The target is a DNA-binding protein.

Target sequence: MGKIQQMTSELNQTLHSNTYQFEIDTEDFVFGFKSTIRKRTKDLAKALKLEQKITKDCGRFLSDTVRIVSVRIYKNSELRKELRAEKK

Starting minibinder sequence: MKKLSKKELKKYQKIHKKIVADFARFLLNPSLKEPDEDAEAIVNSKPGGPEFMIAHLEYIIRVLEKSKNKSKYKKRLLKAAKKLLKKLKQ

Predicted structure:
Amino acid sequence: MGKIQQMTSELNQTLHSNTYQFEIDTEDFVFGFKSTIRKRTKDLAKALKLEQKITKDCGRFLSDTVRIVSVRIYKNSELRKELRAEKK
Amino acid sequence: MKKLSKKELKKYQKIHKKIVADFARFLLNPSLKEPDEDAEAIVNSKPGGPEFMIAHLEYIIRVLEKSKNKSKYKKRLLKAAKKLLKKLKQ
């Protein structure tokens, strides 16, 4: 029971490891600066928390002049979600 | 204001761009004590001239000074912004 089941569990965890990538586009509307913040993690819990946050915050102003204008979420390098801020 | 050589202007534009990237990361997570090492920021905008950099750095400094974050990360970013601003104004 112990060794075979433990080996099977370890293989399942290895086979289910995924890489999550996030791209967050920001724009400064006064100074005209555009930036992309990229983050990568293999931690599922961190990835789910970040996805919820940036999905909610897309379109939010980070300062008087800087706004999140779009977000992209990838799983194993495949785009799974893309949001863009509503104009006005 | 002192005229900048072509080489000096490009040097300061590169430093300014790095400060803008660090500022973008700061704005995204203003409560962090250190920059998120798993995050990188890429600035996709054209470089500006000395007057533009001065105005932008003054804005960045104002935002950072109003922030309640007291981390060494914010202090390093603020110090870098003030250092470049001083060089551009000499």

All structures and binding effects described here are computed predictions, and none has been measured.

## Positions 39 and 59

Does A39K/Y59L weaken or strengthen the binder's predicted grip? It weakens it greatly, so the starting design remains the parent, the best design so far.

Y59, in the binder's second helix, rests against target F31 and T65 and hydrogen-bonds to S63 and T65. Leucine cannot make those bonds, and the new lysine on the binder's strand would sit near the target's positive R38 and K39. Either could explain why the variant finds no reliable placement.

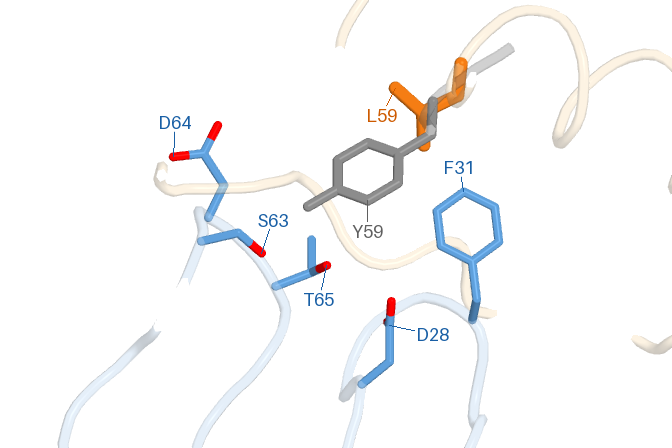
Y59L laid onto the parent's pose near target F31, S63 and T65, with the old side chain gray, the new one orange and target residues blue. The close-ups each come from a single predicted structure, whose polar contacts are dashed; some don't hold up in repeat predictions, and the text doesn't count them.

## Positions 45 and 55

Does S45D/A55D leave predicted affinity intact? Yes, it is about the same, and the parent stays.

Binder loop residue 45 lies against target F33 as either serine or aspartate, and helix residue 55 still only grazes target F31. Both positions may be exposed enough to keep a charge in water.

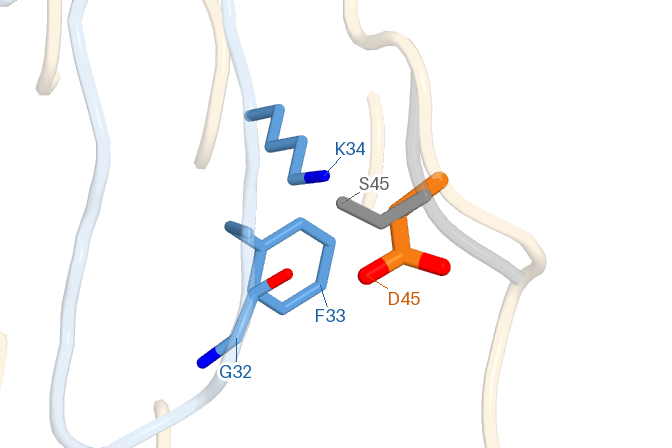
S45D beside target G32, F33 and K34.

## Positions 25 and 45

Would R25I/S45A be expected to bind less well than the parent? No, it is predicted to bind better and becomes the new parent.

In the binder's first helix, residue 25 brushes target I37 before and after, while A45 keeps the contact with F33. Nonpolar side chains plausibly suit these greasy neighbours, though neither change can be credited alone. The gain comes even as binder I42 and N44 lose their packing against target R38 and K34.

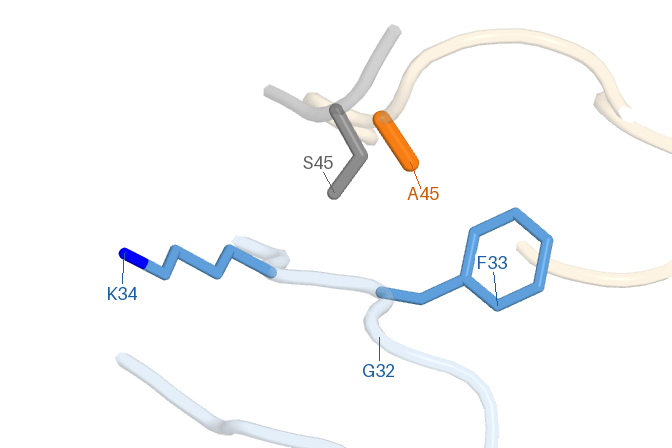
S45A beside target G32, F33 and K34.

## Positions 28 and 42

Does L28I/I42H improve predicted binding? No, it is roughly neutral and is not kept.

In the first helix, isoleucine at 28 covers target I24 and I37 as leucine did. Binder residue 42 hydrogen-bonds to target T36 from backbone to backbone, which histidine does just as well.

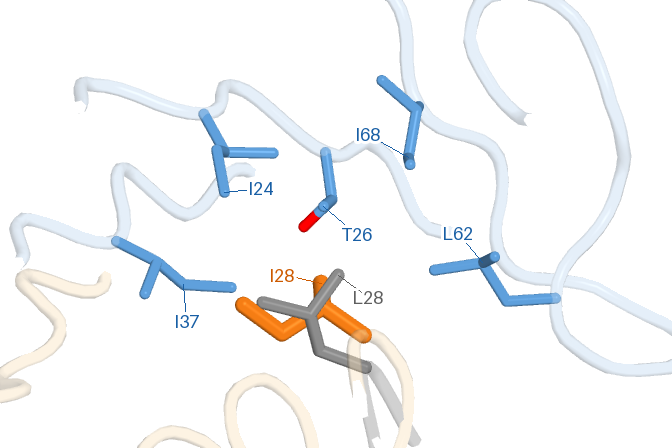
L28I among target I24, I37, L62 and I68.

## Position 56

Is H56L predicted to be favourable or unfavourable? Strongly unfavourable, and the parent stays.

From the binder's second helix, H56 nestles against target F31 and F33. With leucine there, the complex cannot be modelled with confidence. Since this is a lone change, it suggests that the site needs histidine's flat ring or its polarity, and that hydrophobicity is not enough.

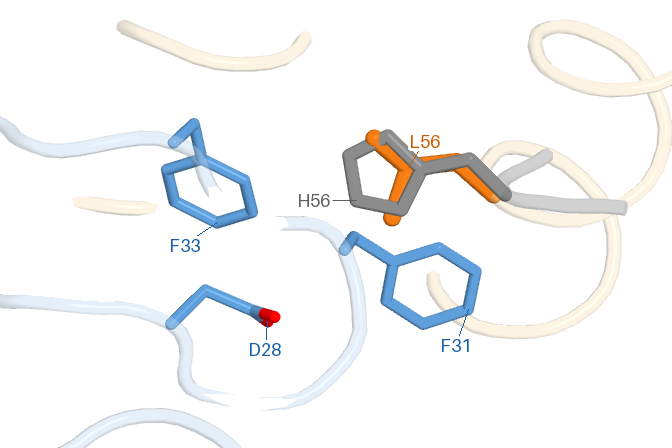
H56L near target D28, F31 and F33.

## Position 52

If F52W were made, would predicted binding suffer? No, it would hold steady, and the parent is retained.

One helical turn from H56, binder F52 meets the same target pair, F31 and F33. Tryptophan keeps both contacts, and binder N44 regains its packing against target K34. There seems to be room for a larger ring, but no reward for it.

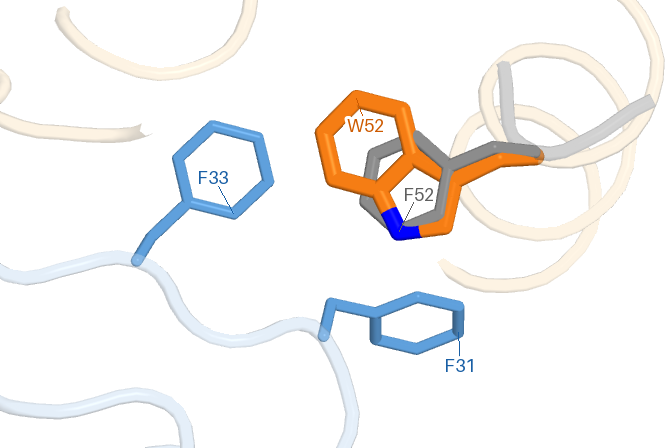
F52W against target F31 and F33.

## Position 42

Does I42F loosen or tighten the modelled grip? Neither, it is essentially unchanged, so I42 stays.

Phenylalanine preserves the backbone bond to target T36 and adds packing against R38. As with histidine earlier, the result suggests that this strand position contributes mainly through its backbone.

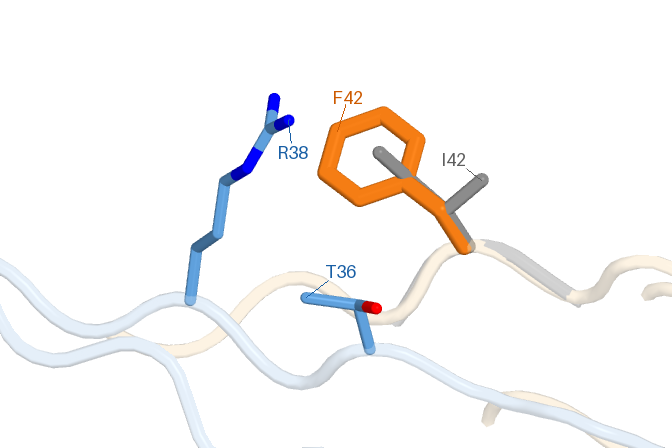
I42F beside target T36 and R38.

## Positions 36 and 41

Does predicted affinity survive D36N/A41E? No, it drops sharply, and the variant is discarded.

Binder loop residue D36 forms a salt bridge with target K39, which neutral asparagine cannot do. On the strand, small A41 sits in light contact with target T36 and I37, where glutamate might be crowded or cut off from water. No dependable pose emerges, and either change could be responsible.

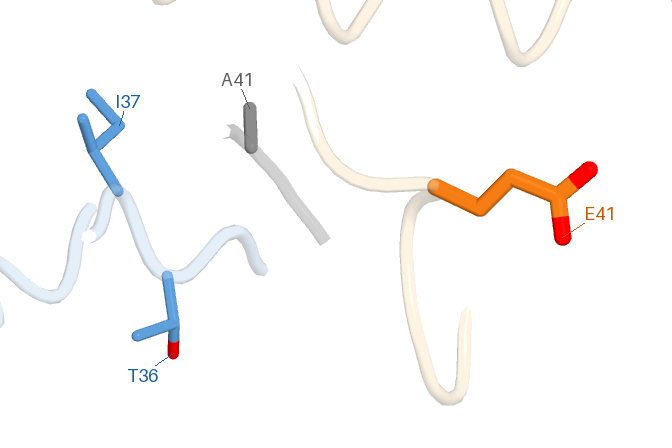
A41E laid onto the parent's pose near target T36 and I37.

## Position 44

Would N44K be predicted to bind less well than the parent? No, it binds better in the model and is carried forward.

Residue 44, at the end of the binder's strand, makes the same backbone hydrogen bond with target K34 before and after. The gain belongs to this change alone, but the contacts do not explain it.

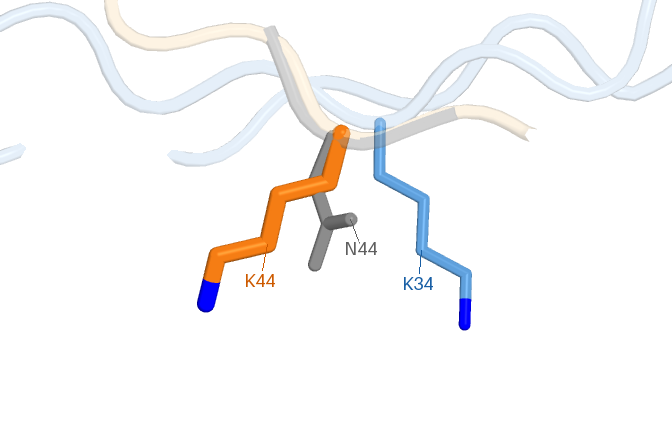
N44K beside target K34.

## Positions 40 and 45

Does E40L/A45K improve predicted binding? No, it makes it far worse, and the parent stands.

Binder E40 pairs its backbone with target R38, and A45 touches F33. Leucine could in principle keep the backbone bond, but it removes a negative charge from beside a positive stretch of the target. Lysine adds bulk and positive charge near F33. The variant's placement is too uncertain to show which matters.

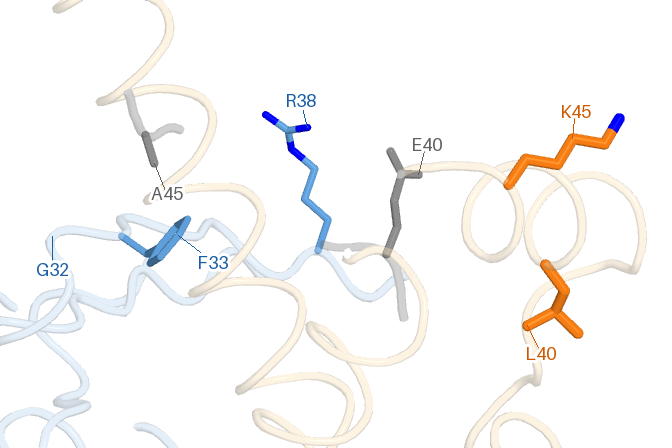
E40L and A45K laid onto the parent's pose near target G32, F33 and R38.

## Position 76

Is R76K favourable or unfavourable in the prediction? Neither, it looks neutral and is not adopted.

This residue in the binder's third helix has no lasting contact with the target in either form, and the charge is conserved. Elsewhere, binder A24 settles against target I37 and binder D38 gains a backbone bond to target R40, without evident benefit.

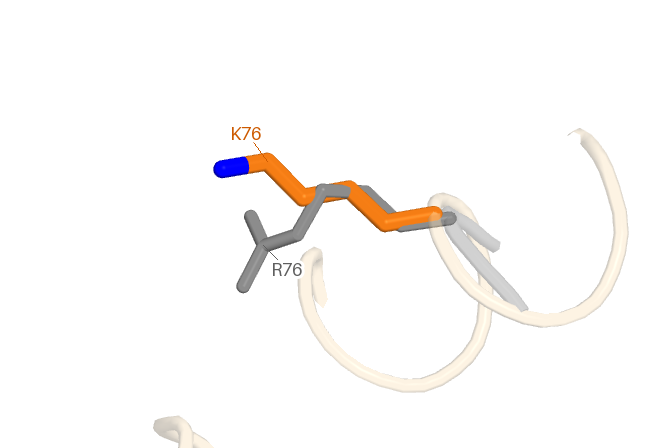
R76K, with no target residue close enough to be drawn.

## Positions 24 and 40

If A24E/E40L were made, would predicted binding suffer? Yes, severely, so the parent is unchanged.

A24, in the binder's first helix, skims target S35 and I37, where a long, charged side chain may not fit. Binder E40, the backbone partner of target R38, again loses its charge, and again no trustworthy pose results. E40L is suspect because both such variants share it, but it is never tested alone.

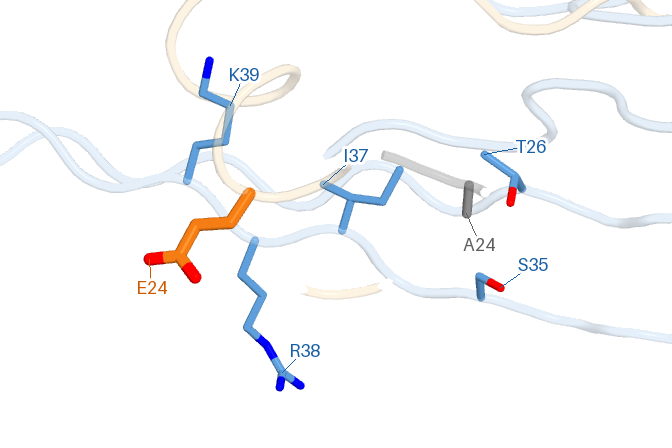
A24E laid onto the parent's pose near target S35 and I37.

## Positions 25 and 62

Does I25L/R62K weaken or strengthen the predicted grip? It strengthens it, and this variant becomes the parent.

Binder I25 by now rests against target I37, and leucine does too. Binder residue 62, in the second helix, stays clear of the target. Leucine generally suits a helix better than isoleucine and may fit I37 more comfortably, but the contacts do not reveal which change helps.

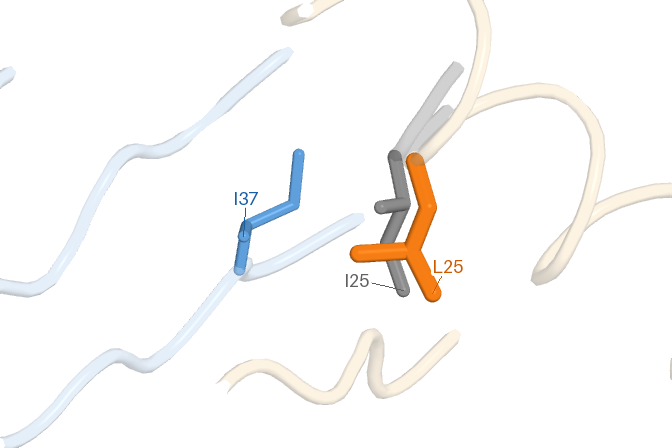
I25L against target I37.

## Positions 27 and 39

Does L27Q/A39E leave predicted affinity intact? No, it drops, and the variant is set aside.

L27, in the binder's first helix, lies across target L62, S63 and V66. Glutamine keeps V66 and hydrogen-bonds to S63 but gives up L62, while binder Y59 loses a bond to the backbone of target D64.

On the strand, A39 only grazed target R38, whereas E39 leans on target K39 and forms a salt bridge with it as D36 loses its own. Binder D38 and E40 also gain bridges to target R40 and R38. The new charge pairs apparently cannot repay what is lost.

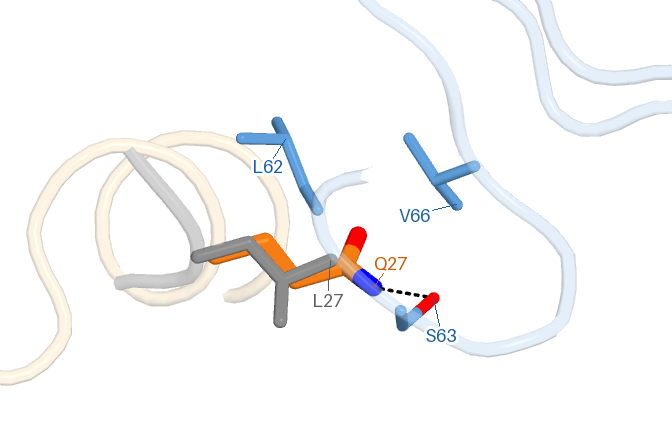
L27Q near target L62, S63 and V66.

## Positions 27 and 42

Would L27E/I42N be expected to bind less well than the parent? Yes, far less well, and it is not kept.

Glutamate at 27 hydrogen-bonds to target S63 but abandons the packing against L62, S63 and V66. Binder Y59 also loses hydrogen bonds to target S63, D64 and T65. N42 keeps the backbone bond to T36 but loses the contact with R38 that I42 makes in this parent. Since position 42 tolerates other changes, a charge on the hydrophobic patch is the likelier cause.

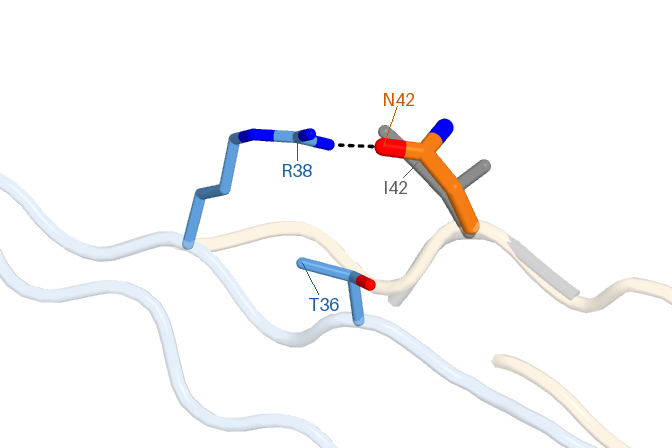
I42N beside target T36 and R38.

## Position 43

Does V43A improve predicted binding? No, it makes it worse, so V43 stays.

From the binder's strand, V43 presses against target F33. Alanine falls short of that ring and only brushes K34 and S35. Binder A41 gains contact with target I37, while I42 loses R38. Valine probably matters both for covering F33 and for its natural preference for strands.

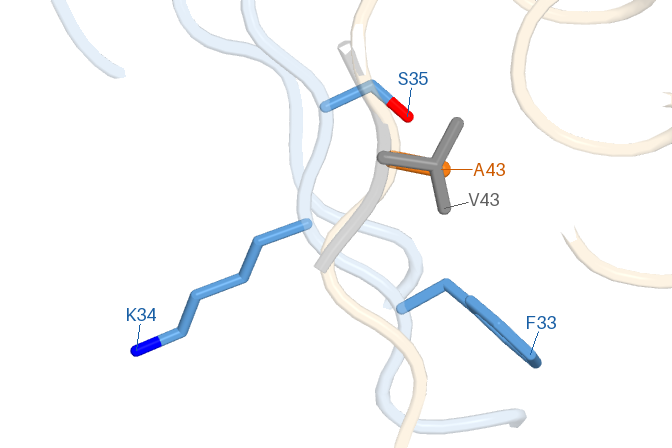
V43A near target F33, K34 and S35.

## Positions 27 and 44

Is L27S/K44Y predicted to help or harm binding? It harms it greatly, and the parent remains.

Serine at 27 keeps only a faint touch on target L62, leaving the patch around V66 uncovered. Y44 retains the backbone bond to target K34 and adds packing against K34 and S35. The lost hydrophobic cover is a likely cause, though the variant also removes the beneficial K44.

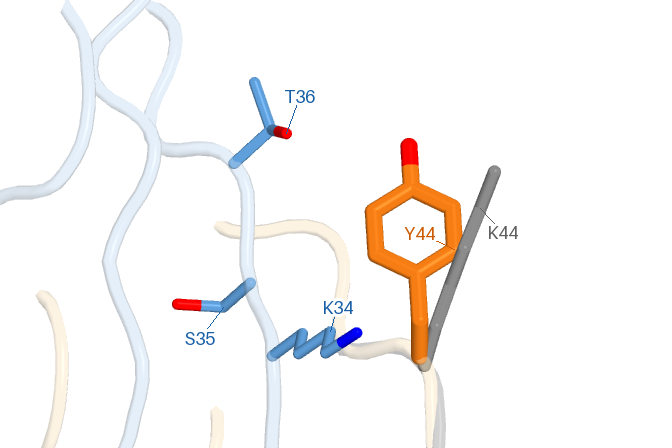
K44Y beside target K34, S35 and T36.

## Positions 27 and 41

If L27Y/A41G were made, would predicted binding suffer? Yes, heavily, and the parent is kept.

Tyrosine reaches the same target L62, S63 and V66 as leucine, and glycine stays close to T36 and I37 as alanine did. However, binder L25 loses target I37 and binder Y59 loses its bond to the D64 backbone. Binder D38 gains packing against target R40, and E40 gains a salt bridge to R38. The bulky ring may shift the helices, or glycine may loosen the strand.

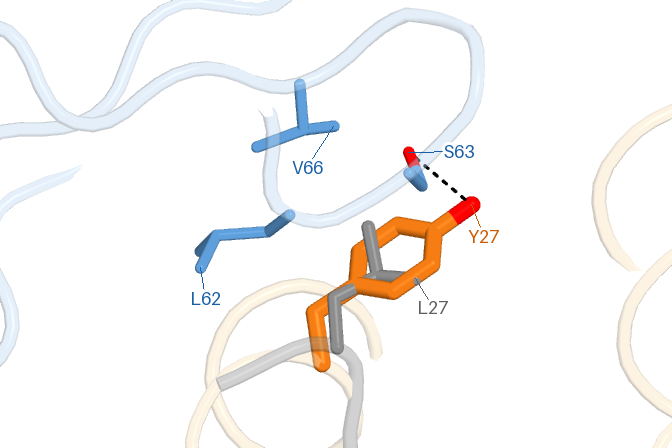
L27Y against target L62, S63 and V66.

## What the target wants

The best design carries R25L/N44K/S45A/R62K relative to the start. It is predicted to bind far better, with a confidently modelled interface.

Final sequence: MKKLSKKELKKYQKIHKKIVADFALFLLNPSLKEPDEDAEAIVKAKPGGPEFMIAHLEYIIKVLEKSKNKSKYKKRLLKAAKKLLKKLKQ

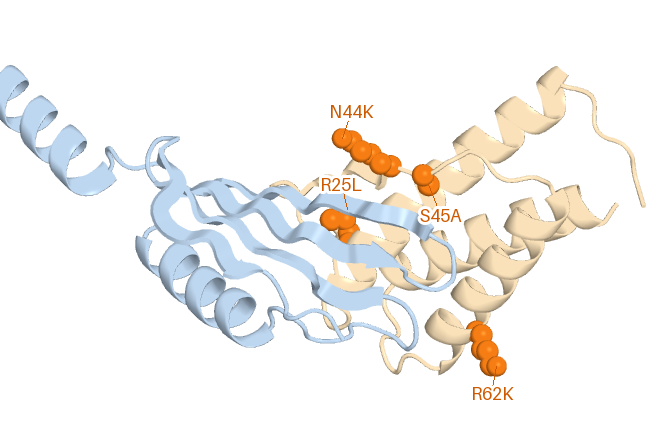
The final complex, with the target pale blue, the binder pale orange and side chains that differ from the start as orange spheres.

The predictions favor close cover of target F31 and F33, supplied by binder H16, V20, V43, A45, F52, H56 and Y59. Keep histidine at 56, valine at 43 and a large aromatic ring at 52. Y59 also hydrogen-bonds to the target's S63–T65 loop and is worth preserving.

Along the first helix, they favor aliphatic side chains: leucine at 25 against target I37, leucine or isoleucine at 28 against I24 and I37, and leucine at 27 across L62 and V66. Every variant that replaces L27 fares worse, though each carries a second change.

The binder's strand pairs its backbone with target R38, T36 and K34 through positions 40, 42 and 44. Position 42 accepts varied side chains, while lysine is preferred to asparagine at 44. On the evidence of paired changes, the predictions also favor keeping D36 and E40 acidic near target K39 and R38, and keeping alanine at 24, 39 and 41. Avoid giving up hydrophobic cover to gain salt bridges or hydrogen bonds, since the variants that make that trade are predicted to bind less well.